# Editing a minibinder against a VapC family toxin

The target is a bacterial VapC family toxin from a type II toxin-antitoxin system.

Target sequence: MEILLDTCSLIWLVMGGGKLSKAAQSQIEKAKTVYVSSISSFEIAHAASRGSLELPCEPDAWFYDALEKHDLSEIHLSGKIAAASVKLPRIHKDPCDRFIIATAKLTGLAVVTGDHIFKEYDIPTLS

Starting binder sequence: MRWWKRKYYRLRAEMGELLKKYPGIDAAAMERAQAELGEATAAFAARLPGLSEDEAYERVSRFIDERFAELRERLIREAQ

Co-folded model of the target and the binder:
Amino acid sequence: MEILLDTCSLIWLVMGGGKLSKAAQSQIEKAKTVYVSSISSFEIAHAASRGSLELPCEPDAWFYDALEKHDLSEIHLSGKIAAASVKLPRIHKDPCDRFIIATAKLTGLAVVTGDHIFKEYDIPTLS
Amino acid sequence: MRWWKRKYYRLRAEMGELLKKYPGIDAAAMERAQAELGEATAAFAARLPGLSEDEAYERVSRFIDERFAELRERLIREAQ
Repeated sequence: MEILLDTCSLIWLVMGGGKLSKAAQSQIEKAKTVYVSSISSFEIAHAASRGSLELPCEPDAWFYDALEKHDLSEIHLSGKIAAASVKLPRIHKDPCDRFIIATAKLTGLAVVTGDHIFKEYDIPTLS
Repeated sequence: MRWWKRKYYRLRAEMGELLKKYPGIDAAAMERAQAELGEATAAFAARLPGLSEDEAYERVSRFIDERFAELRERLIREAQ
């Protein structure tokens, strides 16, 4: 089984103290491949720059260290994903979440997320 | 470190979160506990017989959880 993390789930996984369910934690641990979108690096860097997320090192270094330690695979933001994100129904406006939703739709991956808005896009979710 | 790597690093992060609730935890003791978790898990996994991936995962997962619980209690107790 292969899965995609949203940004919050990535942060919870790496930094601890998060709200990942026991079921979601088990799926992450057992998955053949756990993907993270490159857009999550942008979200994390943005949150760090605004002071809403405190990191122990530079945001890009943090992101790639997390990929290595937690055995995560990056899905790069492609032109296809970017274009597909624009075509999504106007249920959710956050561009970063729309990129993650578009990634999931194009890849067929289930998304580990605590955000119920993801379910409104008819993609499989784990929480 | 292989298929139990994700669980180990998640629990390592959870252990580090204890500093927010228990600021009296010694940083060196925290680092030793995190290293001990990894070393003990690797030693346990290395002694397992040739199990299926699912069986090995279940056994190592239970071992890590139990060891984490012990180390967590020790760190909290030592911070008192």

Every structure and effect on binding here is computed, a prediction rather than a measurement.

## Round 1

With methionine in place of the binder's Arg6 and phenylalanine in place of its Ala13, is binding better, worse or the same?

Prediction: Much worse. The starting design remains the parent, the best design so far.

Arg6, on the binder's first helix, hydrogen-bonds to the backbone of target Ile28, Ala31, His70 and Asp71, lies against target Val34 and forms a salt bridge with Asp71. Methionine cannot supply that polar network, while phenylalanine adds bulk where Ala13 grazes target Leu13 through Gly16. The variant has no reliable placement, and either edit could be responsible.

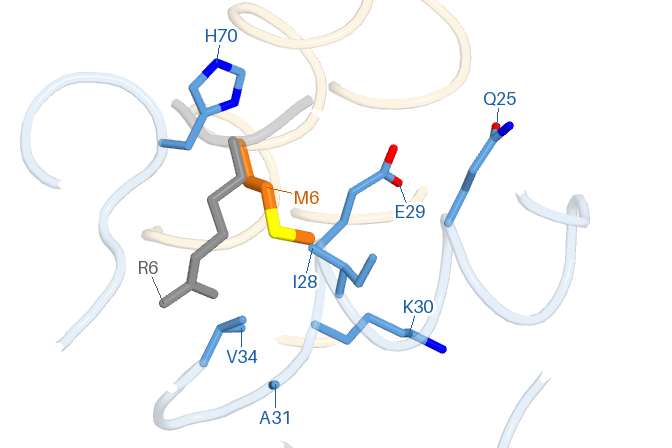
Methionine in place of Arg6, laid onto the parent's pose near target Ile28, Ala31 and His70, with the old side chain gray, the new one orange and target residues blue. Dashes in these pictures mark polar contacts in a single prediction; the text counts only contacts that most of the models share.

## Round 2

If we put histidine in place of Arg6, should we expect the binder to improve?

Prediction: No, expect a steep decline.

This edit alone leaves the binder without a dependable pose. Histidine is polar, but shorter than arginine and usually uncharged, so it probably cannot bridge the target's backbone oxygens and Asp71.

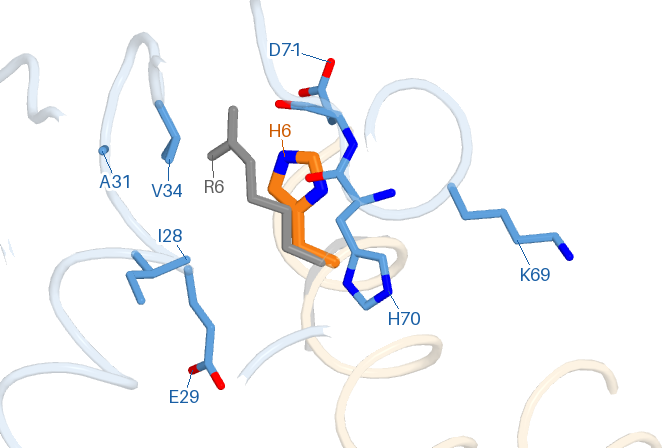
Histidine in place of Arg6, laid onto the parent's pose near target Ile28, Ala31, His70 and Asp71.

## Round 3

Does asparagine in place of Trp3, with glutamine in place of Arg10, make a better binder than the parent?

Prediction: No, they are on par, and the parent stays.

On the first helix, Trp3 only brushes target Glu29, whereas Asn3 rests against target Glu29 and Lys30. Gln10 keeps the arginine's contact with target Leu13 and hydrogen bond to target Gln25, but loses its salt bridge to Glu29. Either that bridge matters little or the edits offset each other.

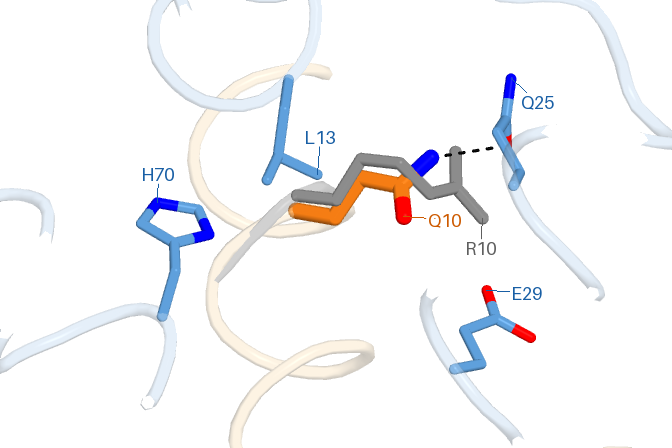
Glutamine in place of Arg10, with target Leu13, Gln25 and Glu29.

## Round 4

Is a variant with serine in place of Ala13 better, worse or the same as the parent?

Prediction: Worse.

Ala13 sits lightly against target Leu13, Val14, Met15 and Gly16, and with serine the complex is no longer modelled with confidence. The added hydroxyl may be awkward in a close, largely nonpolar spot.

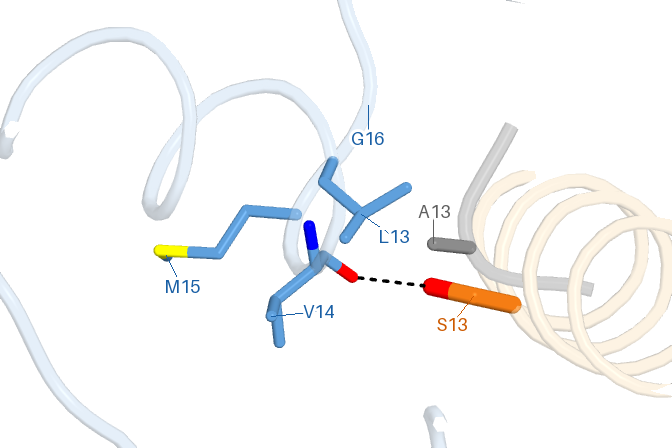
Serine in place of Ala13, with target Leu13, Val14, Met15 and Gly16.

## Round 5

Should we expect an improvement from histidine in place of Arg10?

Prediction: Yes, a large one. This variant becomes the parent.

His10 gives up the arginine's salt bridge to target Glu29 and hydrogen bond to target Gln25. It still touches target Leu13 and Gln25, and adds contact with target Leu20 and a hydrogen bond to the Leu13 backbone. Binder Glu14 also gains a bond to the backbone of target Gly18. A compact ring that can both pack and hydrogen-bond seems to suit this site better than a long, charged chain.

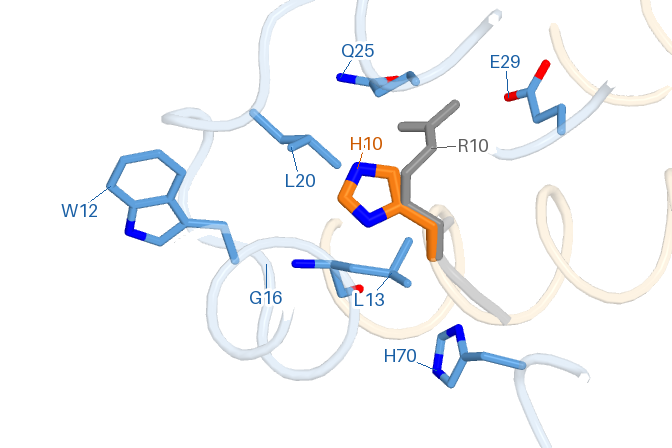
Histidine in place of Arg10, with target Leu13, Leu20, Gln25 and Glu29.

## Round 6

Is the binder better with glutamine in place of Tyr9 and glutamate in place of Tyr57?

Prediction: No, it is far poorer.

Tyr9, on the first helix, leans on target Lys69 and His70. Tyr57, on the third, hydrogen-bonds to target Glu29 and touches target Lys30. Without these rings, no convincing pose emerges. Lost packing or repulsion between Glu57 and target Glu29 could contribute, but the edits cannot be separated.

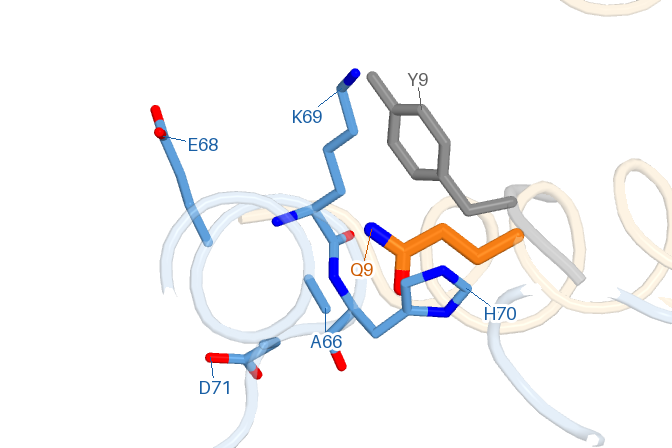
Glutamine in place of Tyr9, laid onto the parent's pose near target Lys69 and His70.

## Round 7

With leucine in place of Arg6 and phenylalanine in place of Tyr9, is binding better, worse or unchanged?

Prediction: Much worse.

The binder's position on the target becomes uncertain. Phenylalanine retains a ring that could lie against target Lys69 and His70, but leucine offers neither the arginine's backbone hydrogen bonds nor its charge for target Asp71. Round 2 makes the loss of Arg6 the likelier cause, though Phe9 is not tested alone.

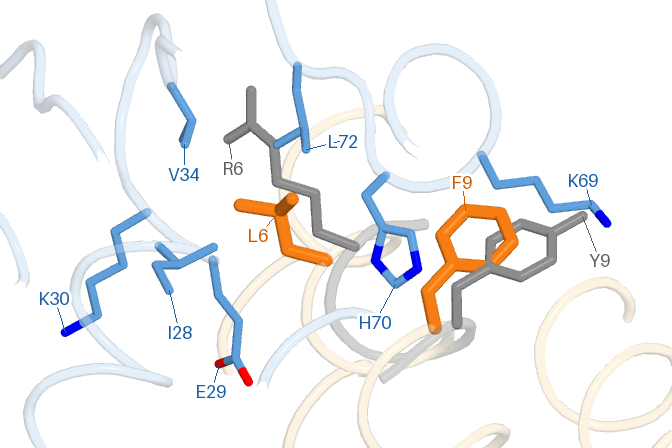
Leucine in place of Arg6 and phenylalanine in place of Tyr9, laid onto the parent's pose near target Ile28, Val34, Lys69 and His70.

## Round 8

If we introduce glutamine in place of Glu17, should the binder improve?

Prediction: Yes, improvement is expected, and this is the new parent.

Glu17, farther along the first helix, rests on the target loop at Gly16 and Gly17. Gln17 keeps those contacts and adds a hydrogen bond to the backbone of target Met15, while binder Glu14 settles against target Gly17. An amide can donate a hydrogen to a backbone oxygen, which a charged carboxylate cannot, and that plausibly explains the gain.

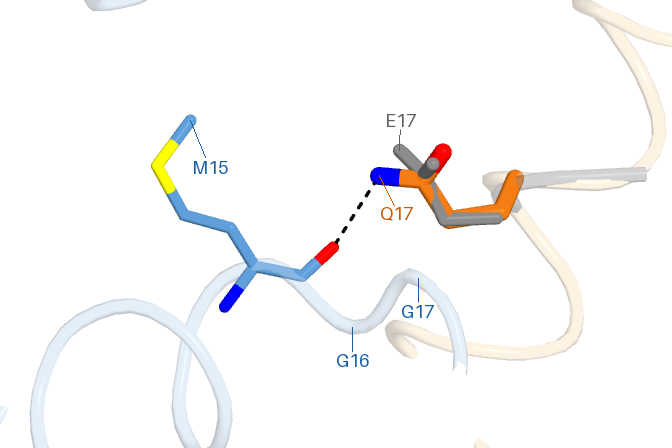
Glutamine in place of Glu17, with target Met15, Gly16 and Gly17.

## Round 9

Does leucine in place of Tyr57 give a better binder than the parent?

Prediction: No, a poorer one.

Tyrosine hydrogen-bonds to target Glu29 and lies against target Lys30. Leucine, shorter and lacking a hydroxyl, only grazes Lys30. The lost bond and looser packing probably account for the decline.

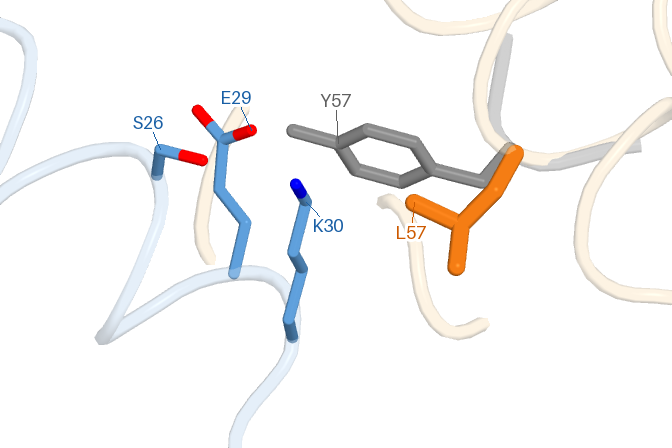
Leucine in place of Tyr57, with target Glu29 and Lys30.

## Round 10

Is histidine in place of Arg67 better, worse or the same for binding?

Prediction: About the same, so Arg67 stays.

Neither side chain makes lasting contact with the target from this spot on the third helix, so the interface has little to gain or lose.

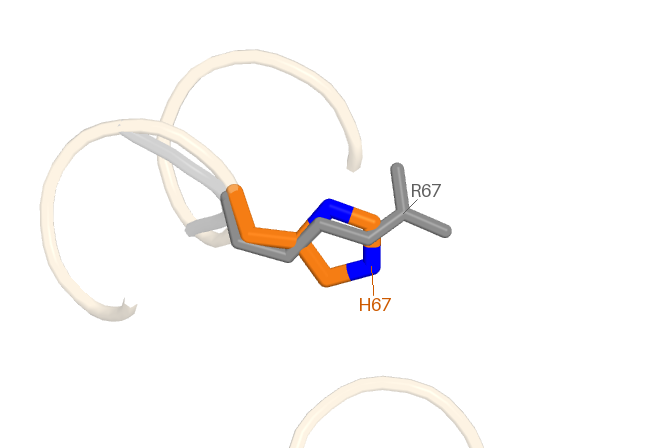
Histidine in place of Arg67, with no target residue close enough to be drawn.

## Round 11

Should we expect glycine in place of Ala13 to help?

Prediction: No, expect no meaningful change. The parent stays.

In the parent, the alanine's methyl group meets target Met15. Glycine only skims target Val14, Met15 and Gly16, and binder Glu14 loses its packing against target Gly17. Set beside the serine result, this suggests that position 13 tolerates losing a side chain better than gaining a hydroxyl.

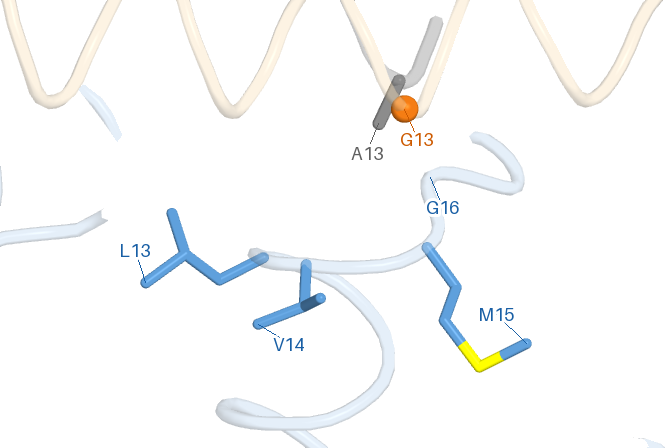
Glycine in place of Ala13, with target Val14, Met15 and Gly16.

## Round 12

Is the binder better with lysine in place of Trp3, glycine in place of Ala13, leucine in place of Tyr57 and phenylalanine in place of Leu75?

Prediction: Yes, it is the better binder, and all four edits carry forward.

Trp3 rests on target Glu29, whereas Lys3 hydrogen-bonds to the backbone of target Lys30 and Ala31, where a helix ends and exposed carbonyls can welcome a positive charge. Gly13 and Leu57 touch the target only faintly, and position 75, on the third helix, has no regular contact before or after. Binder Arg6 loses its bond to target His70, and binder Glu14 loses its bond to target Gly18 and packing against target Gly17.

Lys3 is a plausible contributor, since Gly13 alone is neutral and Leu57 alone unfavorable, but this round cannot assign credit.

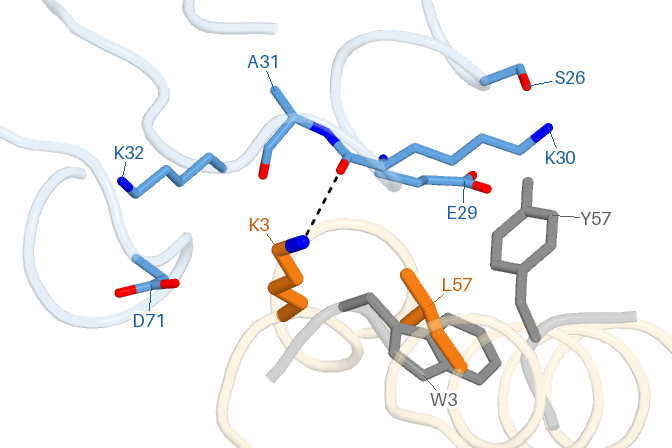
Lysine in place of Trp3 and leucine in place of Tyr57, with target Glu29, Lys30, Ala31 and Lys32.

## Round 13

With asparagine in place of Leu57, is binding better, worse or the same?

Prediction: Worse.

Leucine's light touch on target Glu29 and Lys30 disappears, as does the bond from binder Lys3 to the Lys30 backbone. Binder Lys5 and Arg6 gain bonds to the backbone of target Glu68 and His70, respectively, apparently without compensating. With round 9, this suggests that position 57 benefits from enough bulk to meet the target.

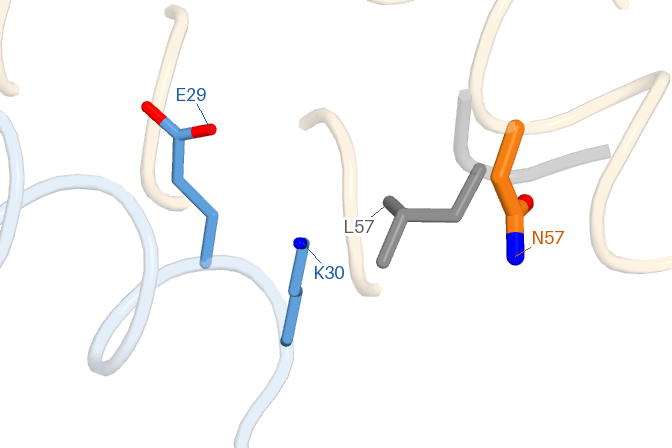
Asparagine in place of Leu57, with target Glu29 and Lys30.

## Round 14

If we put tryptophan in place of Tyr9 and valine in place of Ala45, should we expect an improvement?

Prediction: Yes, and both edits enter the parent.

Trp9 lies against target Lys69 and His70, just as tyrosine does. Position 45, on the second helix, stays clear of the target with either residue. The larger ring may cover its partners more fully, or valine may firm up the binder's fold, but the unchanged contacts do not explain the gain.

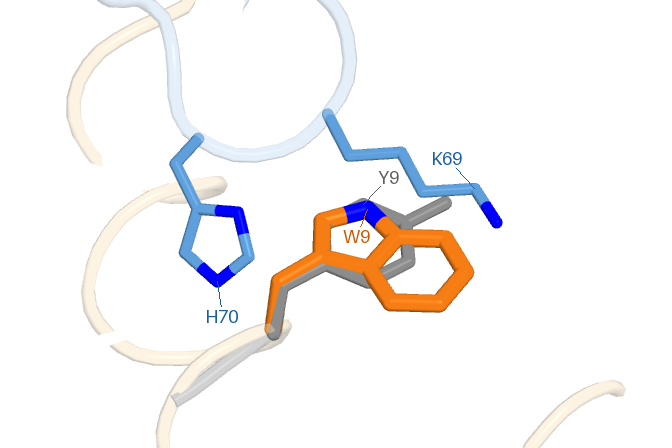
Tryptophan in place of Tyr9, with target Lys69 and His70.

## Round 15

Does aspartate in place of Glu14 make a better binder?

Prediction: No, the two are on par, and Glu14 stays.

From the first helix, both acids hydrogen-bond to the backbone of target Gly17. With the shorter one, binder residues 14 and 17 both lose their packing against target Gly16, which appears to be dispensable.

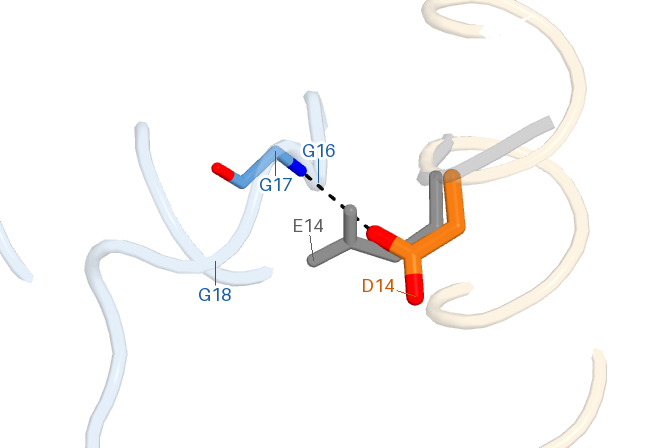
Aspartate in place of Glu14, with target Gly16, Gly17 and Gly18.

## Round 16

Is alanine in place of Lys3 better, worse or the same as the parent?

Prediction: Much worse.

Lysine bonds to the backbone of target Lys30 and Ala31 and lies along target Lys32, while alanine merely brushes target Glu29. Binder Arg6 regains its bond to target His70, but that seems a poor exchange. This single edit shows that the parent's modelled binding depends on Lys3, probably for its reach and charged tip.

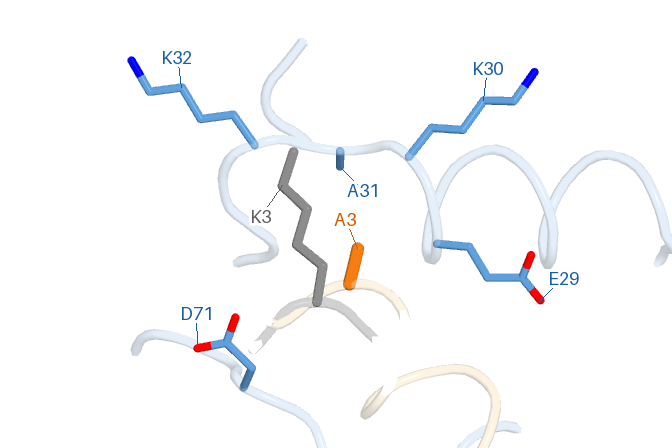
Alanine in place of Lys3, with target Glu29, Lys30, Ala31 and Lys32.

## Round 17

Should leucine in place of Lys7, together with leucine in place of Gly13, improve the binder?

Prediction: No, expect a sharp decline.

Lys7, on the first helix, forms a salt bridge with target Glu29 that leucine cannot make. Leu13 brings bulk where glycine sits close to target Val14, Met15 and Gly16. No trustworthy pose results, and the lost charge, crowding or both could be the cause.

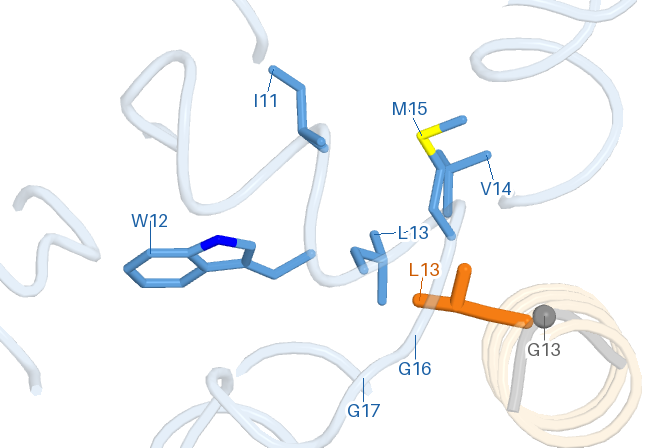
Leucine in place of Gly13, laid onto the parent's pose near target Val14, Met15 and Gly16.

## Round 18

Is the version with glutamine in place of His10 a better binder than the parent?

Prediction: No, it is far poorer.

Glutamine still touches target Leu13, but loses the histidine's hydrogen bond to that residue's backbone and its contact with target Gln25. Binder Lys3 also slips off target Lys32. Together with rounds 3 and 5, this suggests that the ring holds a geometry that flexible polar chains do not reproduce.

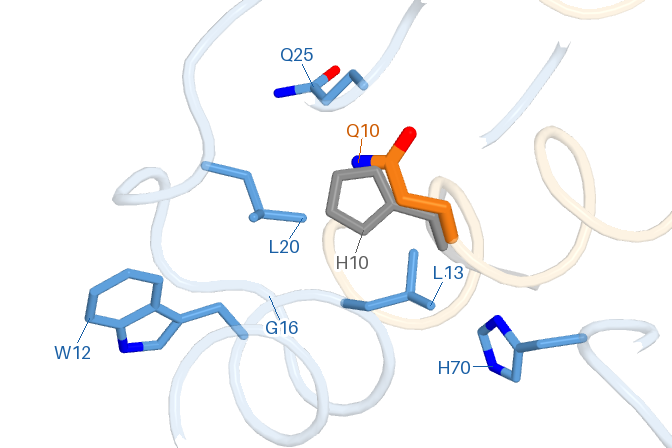
Glutamine in place of His10, with target Leu13, Leu20 and Gln25.

## The final design and what the target wants

The best design is the one from round 14. It carries Lys3, Trp9, His10, Gly13, Gln17, Val45, Leu57 and Phe75, has a confidently modelled interface and is predicted to bind far better than the start.

Final binder sequence: MRKWKRKYWHLRGEMGQLLKKYPGIDAAAMERAQAELGEATAAFVARLPGLSEDEALERVSRFIDERFAELRERFIREAQ

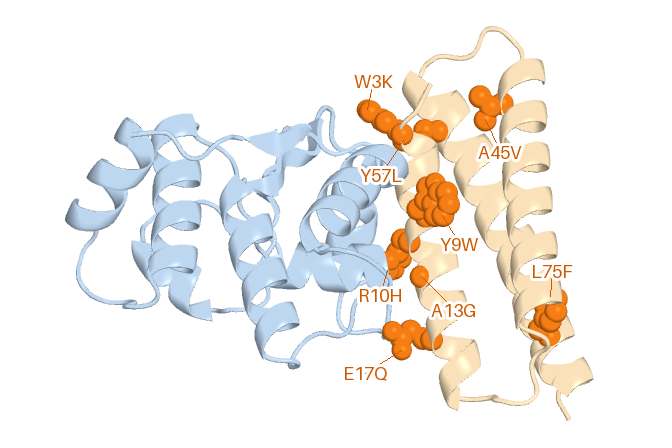
The whole final complex, with the target pale blue, the binder pale orange and side chains that differ from the start as orange spheres.

The predictions favor a first helix that hydrogen-bonds to the target's backbone. They call for arginine at binder position 6, reaching target Ile28, Ala31 and Asp71, and lysine at 3, reaching target Lys30 and Ala31. Histidine is preferred at 10 for target Leu13, and glutamine at 17 for target Met15. Either acid serves at 14, beside target Gly17.

Around these anchors, the favored design has an aromatic ring at 9 against target Lys69 and His70, and salt bridges from Lys7 to target Glu29 and from Arg2 to target Asp71, though none of these is tested alone. Position 13 does best with alanine or glycine. At 57, tyrosine outperforms leucine in a direct comparison, even though the final design carries leucine.

The predictions argue against replacing Arg6 or His10, trimming Lys3 to alanine, putting asparagine at 57, or placing serine, and probably anything bulkier, at 13.